# Designing a minibinder for a bacterial ATP-binding protein

Target sequence: MGAEGTRRPGATVVLKASPRTVGETRVDLLHLLEDLRDAYPGALEETILTEIVANALDSGASRISIVSDPTTATFMAADDGSGMKRRELARYHDVAASTKTRGEGIGFAGVGIKLGLLVCEEVLTETRRGKTHVATRWHLASRHRAPWKWLPPPDLVGERGTAVRLKLRNALSPLVDTGFRRTTRGASTSR

Starting binder: MNKFDLSSQVSSNGLTIELDLKRDDKGDGKSDKDVREDMKEFVKPILEQIQEFKEELKEEEKKK

A model of the two together, with the target as the first chain:
């Protein structure tokens, strides 16, 4: 008997005990990202940078500015393309989602930037389009979770466009794939 | 034909690389899709400049 002693008619506190015979598929996000990384030829850094440039081209950018600061383990790229609406940026964080119809753009269906979660402490994306000016922060918090949240834009973008800022976990380790010394050309998965 | 002009500059705030993205209006048959494969050859020099900058920083710290 609870301390309150009063029950609403027809209502008991609904604290669902999870059925012990029911499970739910869990995603090993870290392992999935590692598998995706291994499915792409070349160094991880090359894949990420290629995706950044491709997304800028897809947005109609005429210019990309890239800033690398090893003393703060920071890599940033900003373009002057069309930018994204708020809803498009929110969907950007869905691992399998794409705002582009497959085959209609240059990008890797948005996979390349998501691979940044493997090597970055955080990924910040800022976008500006018309009256929309928003930013998000995203990180791989555990093997199964990559939460993201809105934050005030840090003004990396000029009048319009999109910027991505990567804070690397280790300035030495995440910048160099184990195979970075040379372009990987032995993998003939397509041609 | 390159669609990119690249320049770089070192400052106290790090290495800045500018890419001017010129779209070829000649209609040579390259779509945005075809450009993706060509981009890998231009991305390598960017990565090399970043690595070279990091090596220069290490050498300057040792000389101090």
């Amino acid at each position: 008997m609870g301390a309150e002693g009063t029950r609403r008619p027809g209502a008991t506190v609904v604290l669902k005990a999870s059925p012990r015979t029911v499970g739910e598929t869990r995603v090993d996000l870290l392992h999935l990202l590692e598998d995706l990384r291994d499915a792409y030829p070349g160094a991880l850094e090359e894949t990420i940078l290629t995706e950044i440039v491709a997304n800028a081209l897809d947005s109609g950018a005429s210019r990309i500015s890239i800033v690398s600061d090893p003393t703060t383990a920071t890599f940033m790229a900003a373009d002057d393309g069309s930018g994204m609406k708020r809803r498009e940026l929110a969907r950007y964080h869905d691992v399998a989602a794409s705002t582009k119809t497959r085959g209609e753009g240059i990008g890797f269906a948005g996979v390349g930037i998501k691979l940044g979660l493997l090597v970055c402490e955080e990924v910040l994306t800022e976008t500006r389009r018309g009256k929309t000016h928003v930013a998000t922060r995203w990180h791989l918090a555990s093997r199964h979770r990559a939460p993201w949240k809105w934050l005030p834009p840090p003004d990396l973008v000029g009048e319009r466009g999109t910027a991505v800022r990567l804070k690397l976990r280790n300035a030495l380790s995440p910048l160099v794939d184990t195979g970075f010394r040379r372009t990987t050309r032995g993998a003939s998965t397509s041609r | 034909m390159n669609k990119f002009d690249l320049s770089s500059q070192v400052s106290s705030n790090g290495l800045t690389i500018e890419l001017d993205l010129k779209r070829d209006d000649k209609g040579d048959g390259k779509s945005d899709k075809d450009v993706r494969e060509d981009m890998k050859e231009f991305v390598k020099p960017i990565l090399e400049q970043i690595q070279e900058f990091k090596e220069e920083l290490k050498e300057e710290e040792k000389k101090k």

All structures and outcomes here are computed, so each verdict reflects a modelled interface rather than an assay.

## The strand pairing and its surroundings

Trial 1. Does swapping the binder's Asp20 to Asn, Arg23 to Tyr, Lys44 to Gln and Phe53 to His improve on the template, meaning the best design so far?

Prediction: No, binding is neither better nor worse, and the starting design remains the template. The binder sits differently: position 20, in its second strand, moves from near target Ser62 and Arg63 to pair with Ile66 and Ser68. On the binder's helix, position 53 leaves target Pro70 for Ile106. Tyr23 and Gln44 find no lasting partners.

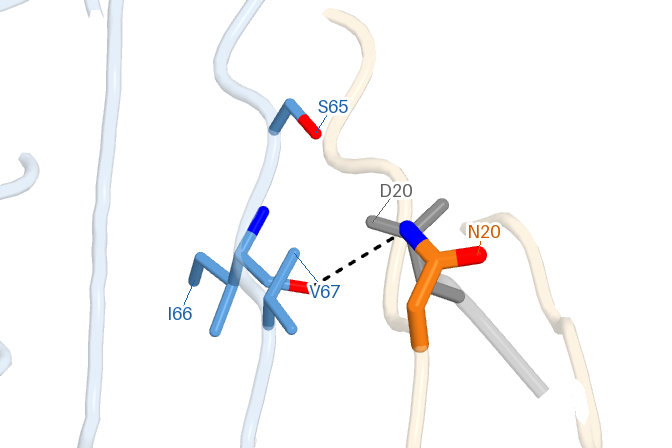
Asp20 to Asn near target Ser65, Ile66 and Val67, with the old binder laid onto the new pose; close-ups show old side chains gray, new ones orange and target residues blue. In every panel, a dashed line is a polar contact in that particular model; some don't hold up in repeat predictions, and the text doesn't count them.

Trial 2. Suppose the binder carried Phe4 to Asn, Leu15 to Phe and Arg36 to Phe. Would it bind more poorly?

Prediction: Yes, and no reliable complex emerges. In the template, first-strand Phe4 rests against target Val53 and Leu57, Leu15 pairs with target Ser68, and helical Arg36 hydrogen-bonds to the target backbone from Gly105 to Gly107. Losing Phe4's hydrophobic ring or Arg36's hydrogen bonds could contribute.

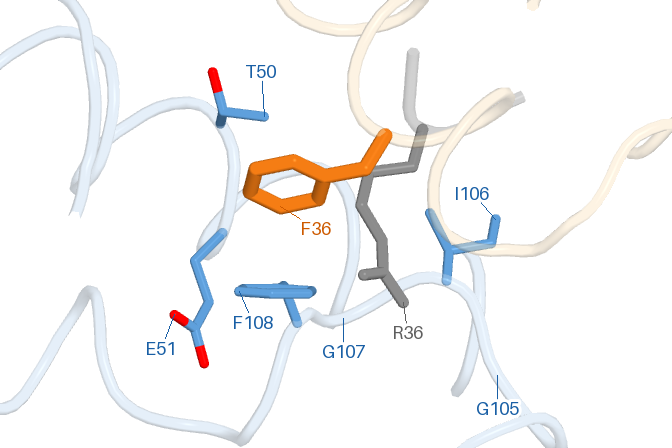
Arg36 to Phe, with target Thr50, Glu51 and Gly105 to Phe108.

Trial 3. How do the binder swaps Leu19 to Ile, Asp32 to Glu, Met39 to Ile and Lys44 to Asp look for binding?

Prediction: Unremarkable, with binding about unchanged. The pose shifts, but Ile19 preserves the strand's pairing and packing with target Ile64. On the helix, Ile39 covers target Val53, Ala54 and Leu57 as methionine does and adds Thr50. Glu32 loosens its contact with target Ile106, and Asp44 has no steady partner.

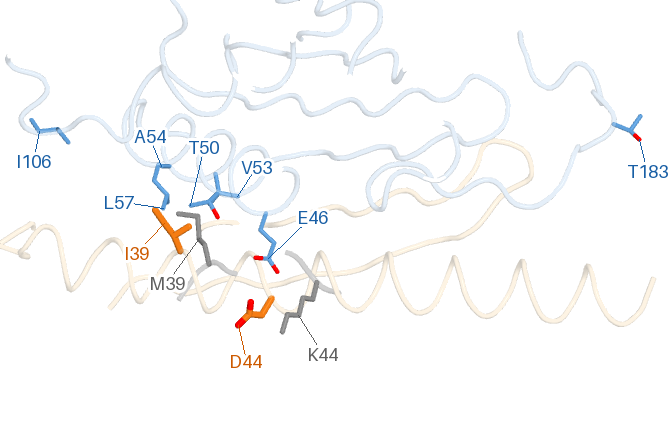
Met39 to Ile and Lys44 to Asp, with target Glu46, Thr50, Val53, Ala54 and Leu57.

Trial 4. Following Leu15 to Arg, Asp20 to Asn and Leu57 to Phe, how does the binder compare with the template?

Prediction: It binds comparably. Arg15 keeps the backbone bond to target Ser68, which needs no particular side chain, and Asn20 stays peripheral. In a shifted pose, the binder's Phe57 reaches beyond target Pro70 to Thr71 and Leu172, while its Phe53 loses Pro70, so gains and losses may cancel.

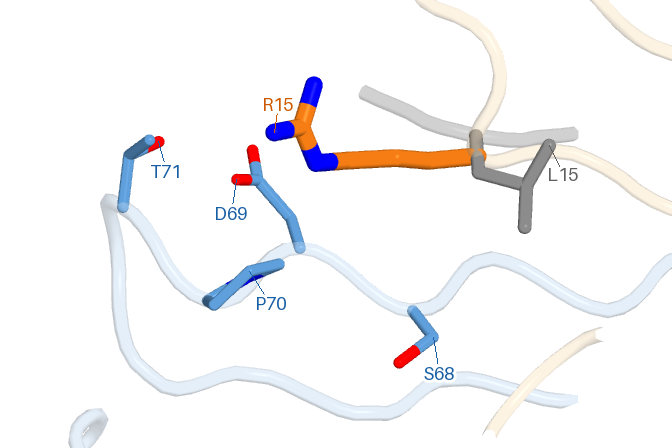
Leu15 to Arg, beside target Ser68, Asp69, Pro70 and Thr71.

Trial 5. Does the binder with Gly14 to Ser, Lys33 to Glu and Arg36 to Lys represent an improvement?

Prediction: No, binding stays about level. Ser14 adds contact with target Asp69, and position 33 remains off the interface. Lys36 gives up arginine's hydrogen bonds to the target's Gly105 to Gly107 loop, and binder Glu18 loses its salt bridge with target Arg63. Both interactions appear dispensable here.

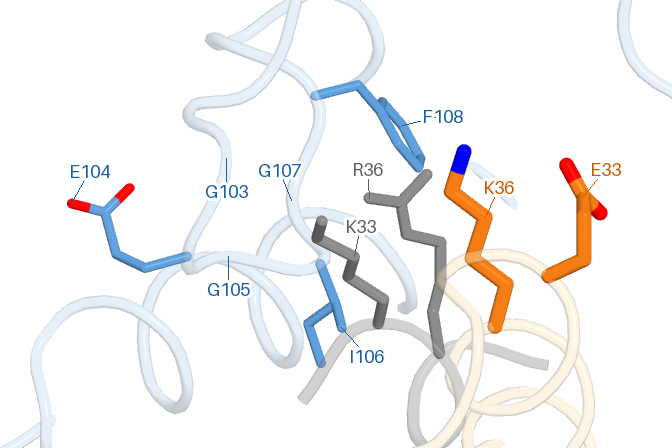
Arg36 to Lys and Lys33 to Glu, with target Gly103 to Phe108.

Trial 6. Suppose Leu19 to Pro, Lys33 to Arg and Glu41 to Val were present. Would the binder be poorer?

Prediction: Yes, a poorer one, with no dependable pose. Binder positions 33 and 41 have no steady target contact in the template, whereas Leu19 pairs with target Ile64. Proline lacks a backbone NH and fits strands badly, making it the likeliest cause.

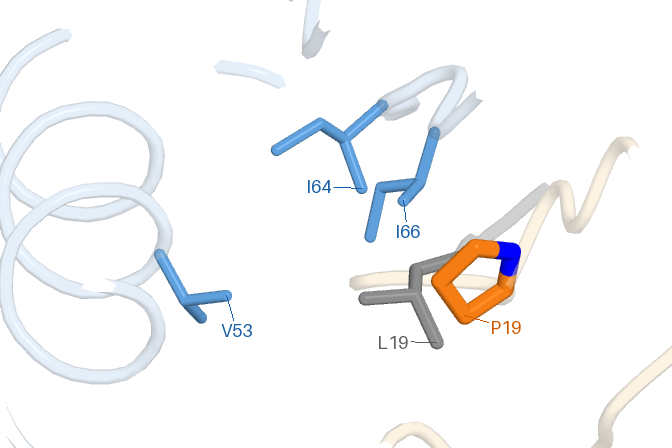
Leu19 to Pro, with target Val53, Ile64 and Ile66.

Trial 7. How does a binder with Glu18 to Asn, Lys33 to Leu, Val35 to Lys and Ile46 to Asn look?

Prediction: Poor; binding deteriorates and the placement becomes uncertain. In the template, Glu18 engages target Arg63 and Ser65, and helical Ile46 sits against target Leu49 and Ile66; positions 33 and 35 make no lasting contact. Asparagine may be too short at 18 or too polar at 46.

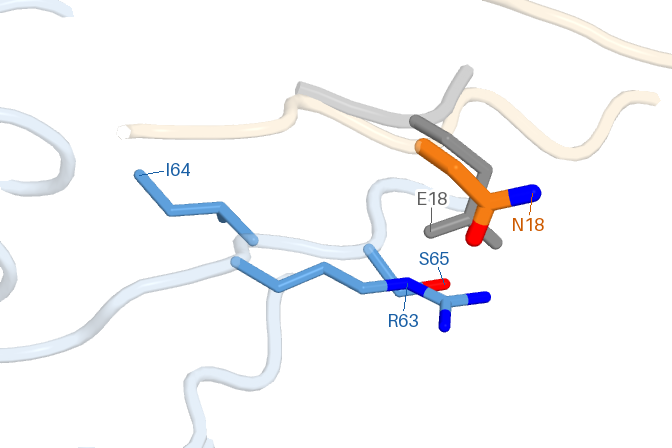
Glu18 to Asn near target Arg63, Ile64 and Ser65, with the variant laid onto the template's pose.

Trial 8. Following Ile17 to Tyr, Glu18 to Gln, Lys33 to Tyr and Val35 to Ile, how does the binder compare?

Prediction: It binds about as well as the template. Tyr17 retains the pairing with target Ile66. Gln18 forfeits the salt bridge but still lies against target Arg63 and hydrogen-bonds to Ser65, suggesting that reach and polarity matter more than charge. Ile35 picks up target Ile106, while Tyr33 stays clear.

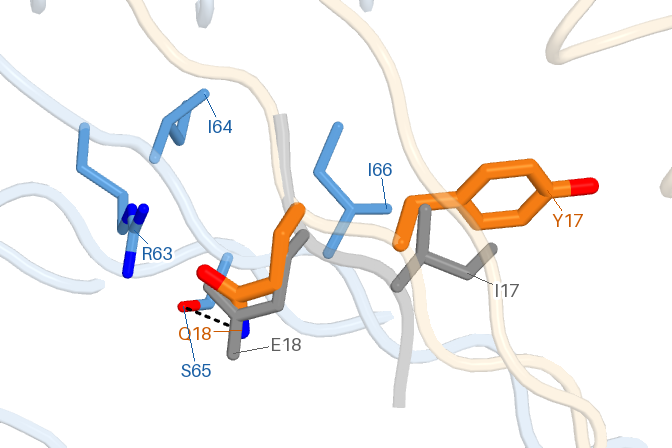
Glu18 to Gln and Ile17 to Tyr, along target Arg63 to Ile66.

## Where the helix and strand meet the target

Trial 9. Do the binder swaps Arg36 to Lys, Lys44 to Ala and Ile50 to Gln improve binding?

Prediction: No, this is a regression, and the complex cannot be placed with confidence. Lys36 is tolerated in trial 5, and Lys44 only grazes target Glu46. Suspicion therefore falls on position 50, where a polar amide replaces the isoleucine that meets target Ser68 and Phe75.

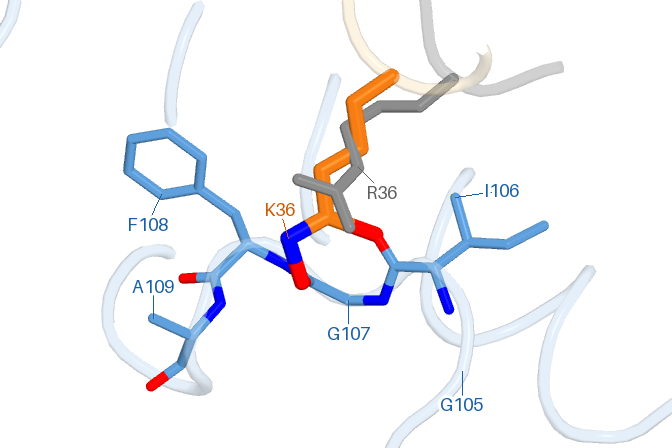
Arg36 to Lys, beside target Gly105 to Ala109.

Trial 10. Suppose the binder had Gly14 to Ser, Leu19 to Ile, Leu21 to Phe and Ile46 to Val. Would it bind less well?

Prediction: No, it binds better, and this variant becomes the template. Near the end of the second strand, Phe21 keeps leucine's contacts with target Leu57 and Ser62 to Ile64 and adds Val53 and Ala61. Ser14 meets target Asp69, Ile19 holds target Ile64, and Val46 keeps target Leu49 but releases Ile66. The pose shifts, bringing binder Asn13 onto target Thr71. Broader hydrophobic packing may help, though no swap is tested alone.

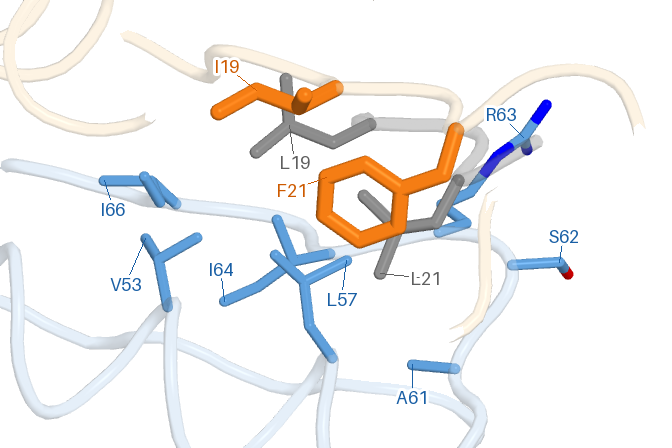
Leu21 to Phe and Leu19 to Ile, with target Val53, Leu57, Ala61 to Ile64 and Ile66.

Trial 11. How do the binder swaps Phe21 to Ile, Met39 to Ile and Glu48 to Gln look?

Prediction: Promising: binding improves, and all three enter the template. Ile21 gives up target Val53 and Arg63 but keeps Leu57, Ala61, Ser62 and Ile64, while binder Phe4 settles onto Val53. Ile39 adds target Thr50, and Gln48 stays off the interface. The branched side chains may fit better together, since Ile39 brings no gain in the setting of trial 3.

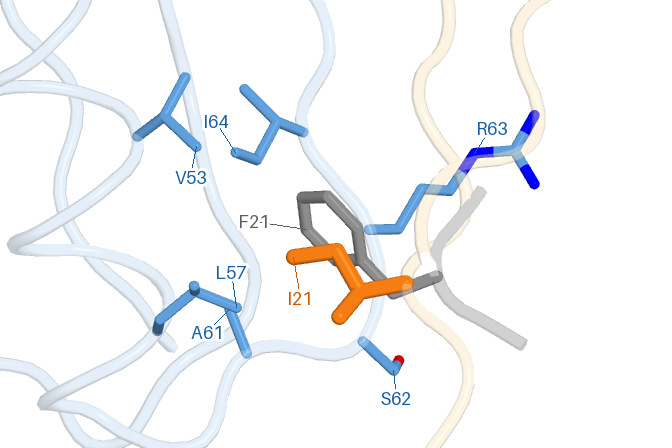
Phe21 to Ile, with target Val53, Leu57 and Ala61 to Ile64.

Trial 12. Following Leu6 to Met, Thr16 to Ile and Lys54 to Glu, how does the binder compare with the template?

Prediction: It binds better, so these swaps are carried forward. On the helix, Glu54 keeps target Pro70 and adds Pro174. Met6 makes no steady target contact, Ile16 touches target Val67 more lightly than threonine, and binder Ser14 loosens from target Asp69. These small changes do not clearly explain the gain.

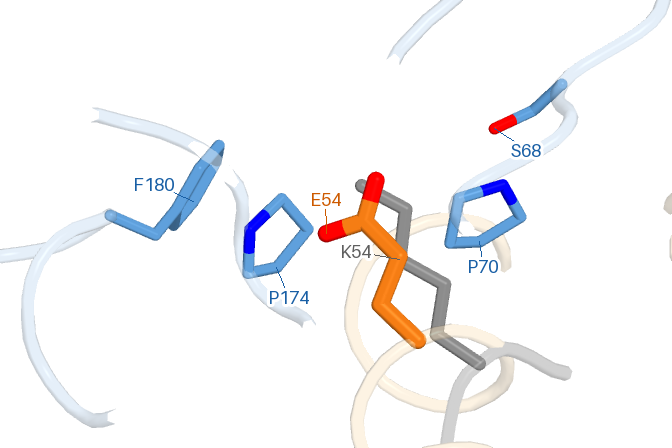
Lys54 to Glu, with target Ser68, Pro70, Pro174 and Phe180.

Trial 13. Does the binder with Ile16 to Phe, Ile21 to Phe and Arg36 to Lys represent an improvement?

Prediction: No, binding worsens. Each new side chain gains a contact: Phe16 with target Val67, Phe21 with Ala56 and Lys36 with Phe108. However, binder Phe4 loses target Val53, and binder Arg23 loses its hold on target Leu57. The ring at 21, acceptable in trial 10, may crowd its neighbors in this template.

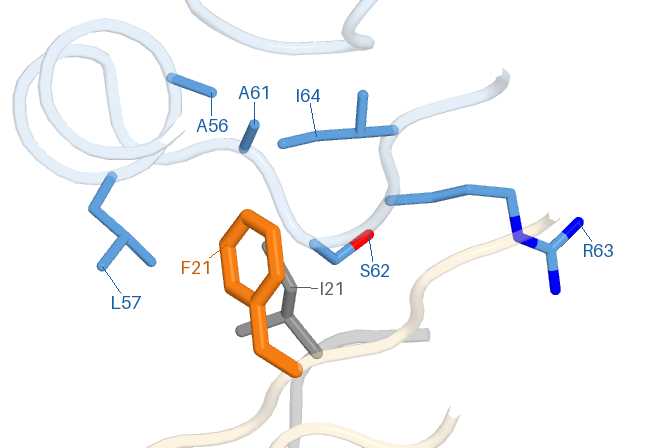
Ile21 to Phe, with target Ala56, Leu57 and Ala61 to Ile64.

Trial 14. Suppose Ser14 to Tyr, Glu18 to Thr and Ile19 to Glu were present. Would this be a poorer binder?

Prediction: Yes, far poorer. Glu19 keeps the backbone pairing with target Ile64 but loses the side-chain packing, and a charge is probably costly in this hydrophobic spot. Thr18 still hydrogen-bonds to target Ser65 but no longer reaches Arg63. Tyr14 lies against target Asp69, while binder Phe4 and Arg23 lose contacts with target Val53 and Leu57, respectively.

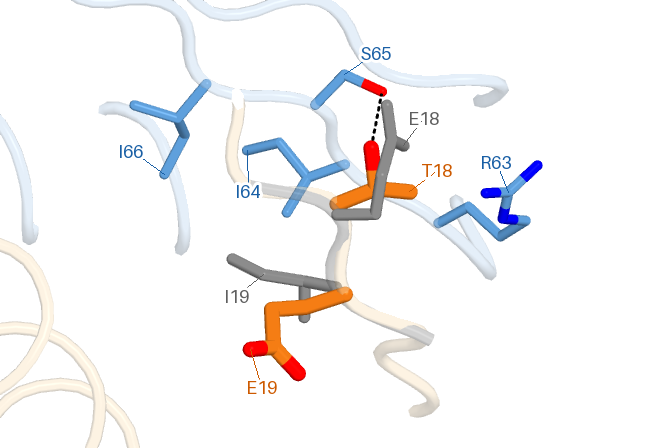
Glu18 to Thr and Ile19 to Glu, along target Arg63 to Ile66.

Trial 15. How do Val43 to Asp, Leu47 to Val and Gln51 to Glu, all on the binder's helix, look for binding?

Prediction: Unfavorable; binding declines. Asp43 gains hydrogen bonds to target Thr50 but places a charge against Leu49. The shorter Val47 gives up leucine's packing against target Glu45 and Glu46, and position 51 stays out of contact. Extra negative charge near those glutamates may add to the cost.

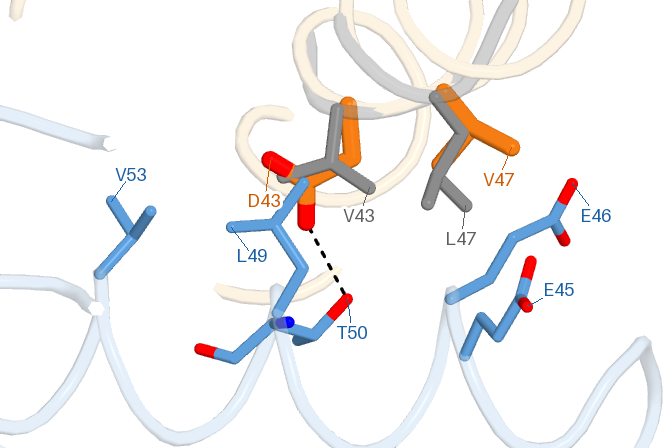
Val43 to Asp and Leu47 to Val, with target Glu45, Glu46, Leu49, Thr50 and Val53.

## Around target Arg63 and Leu57

Trial 16. Following Glu18 to Ala, Asp20 to Gly, Ile39 to Met and Gln51 to Phe, how does the binder compare?

Prediction: It binds worse than the template. Glu18 and Asp20 each form a salt bridge with target Arg63, and both are lost, along with the hydrogen bond to Ser65. Glycine may also loosen the strand. Met39 keeps isoleucine's contacts and adds target Ile106, while Phe51 finds no partner, so the strand swaps seem the likelier cause.

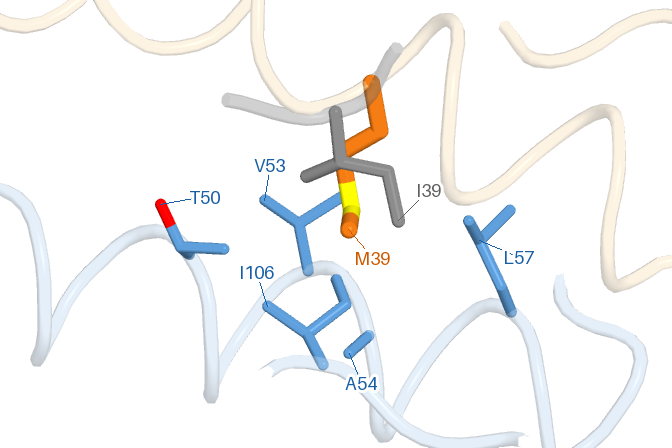
Ile39 to Met, with target Thr50, Val53, Ala54, Leu57 and Ile106.

Trial 17. Do the binder swaps Phe4 to Tyr, Ile17 to Val, Arg23 to Val and Phe53 to Tyr improve binding?

Prediction: No, binding is much the same, and the template stands. Val17 still pairs with target Ile66, and Tyr53 still rests on target Pro70. Tyr4 only brushes target Val53 and Leu57, and Val23, in a loop, drops arginine's hydrogen bonds to the backbone of target Leu57 and Ala61. Those bonds appear optional.

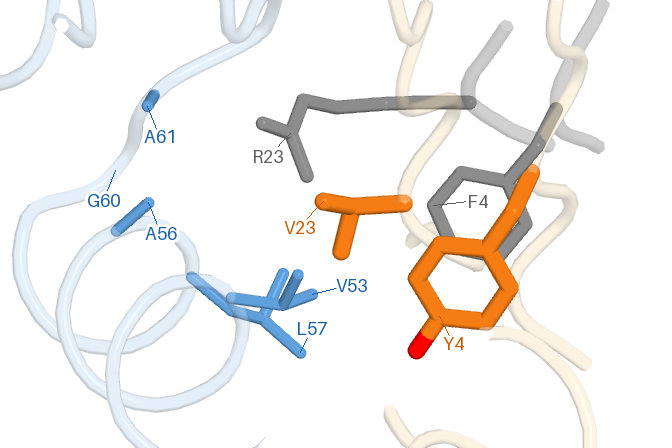
Arg23 to Val and Phe4 to Tyr, with target Val53, Ala56, Leu57, Gly60 and Ala61.

Trial 18. Suppose the binder carried Ile16 to Tyr, Ile21 to Thr, Arg23 to Phe and Lys44 to Arg. Would binding suffer?

Prediction: Yes, it weakens. The smaller, more polar Thr21 loses target Ala61 and Ile64, a plausible cause. Phe23 trades hydrogen bonds for packing on target Leu57 and Ile106, and binder Glu18 loses its salt bridge with target Arg63. Tyr16 on target Val67 and a new salt bridge from Arg44 to target Glu46 do not compensate.

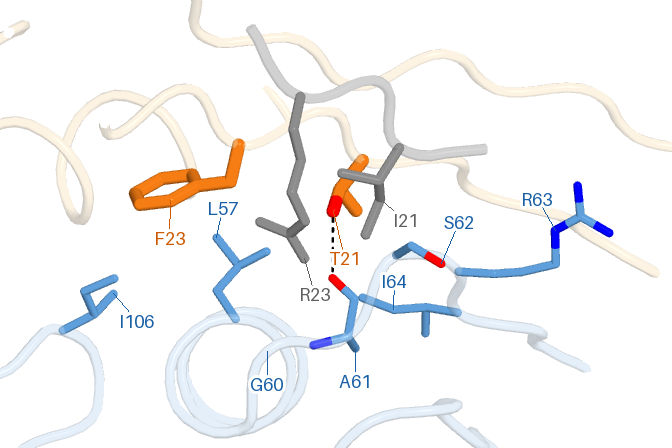
Ile21 to Thr and Arg23 to Phe, with target Leu57, Gly60 to Ile64 and Ile106.

## The whole interface

The best design comes from trial 12 and is predicted to bind far better than the start, with a confidently modelled interface. It carries Leu6 to Met, Gly14 to Ser, Thr16 to Ile, Leu19 to Ile, Leu21 to Ile, Met39 to Ile, Ile46 to Val, Glu48 to Gln and Lys54 to Glu.

Final binder: MNKFDMSSQVSSNSLIIEIDIKRDDKGDGKSDKDVREDIKEFVKPVLQQIQEFEEELKEEEKKK

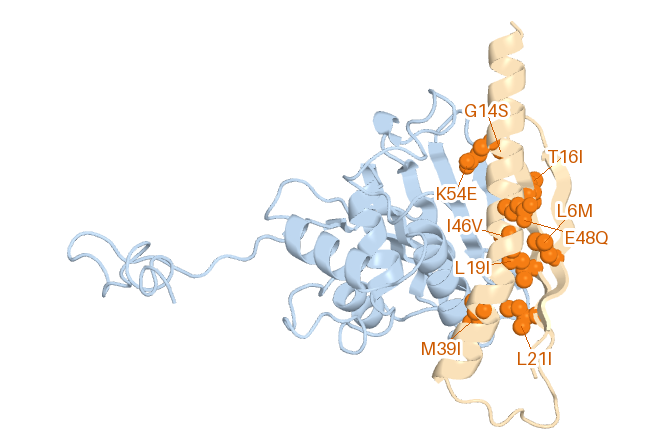
The final complex, with the target pale blue, the binder pale orange and side chains that differ from the start as orange spheres.

Because swaps come in groups, the preferences at single positions are inferences. The predictions favor a binder strand whose positions 15, 17, 19 and 21 pair with target Ser68, Ile66, Ile64 and Ser62. Positions 15 and 17 accept varied side chains, while 19 and 21 suit hydrophobic ones, with isoleucine at both in the best design. Position 18 prefers a long polar side chain, glutamate or glutamine, toward target Arg63 and Ser65, with Asp20 offering Arg63 another partner.

They also favor a largely hydrophobic helix face: binder Ile39 on target Thr50, Val53, Ala54 and Leu57, Val43 and Val46 on Leu49, Leu47 against Glu45 and Glu46, and Ile50 on Phe75. Binder Phe53, Glu54 and Leu57 gather around target Pro70, and an aromatic ring at binder position 4 lies by target Val53 and Leu57.

The modelled results argue against proline or a charge at binder position 19, short side chains at 18, and polar replacements at 21, 43, 46 or 50. A new hydrogen bond or salt bridge does not appear to repay the loss of this hydrophobic fit.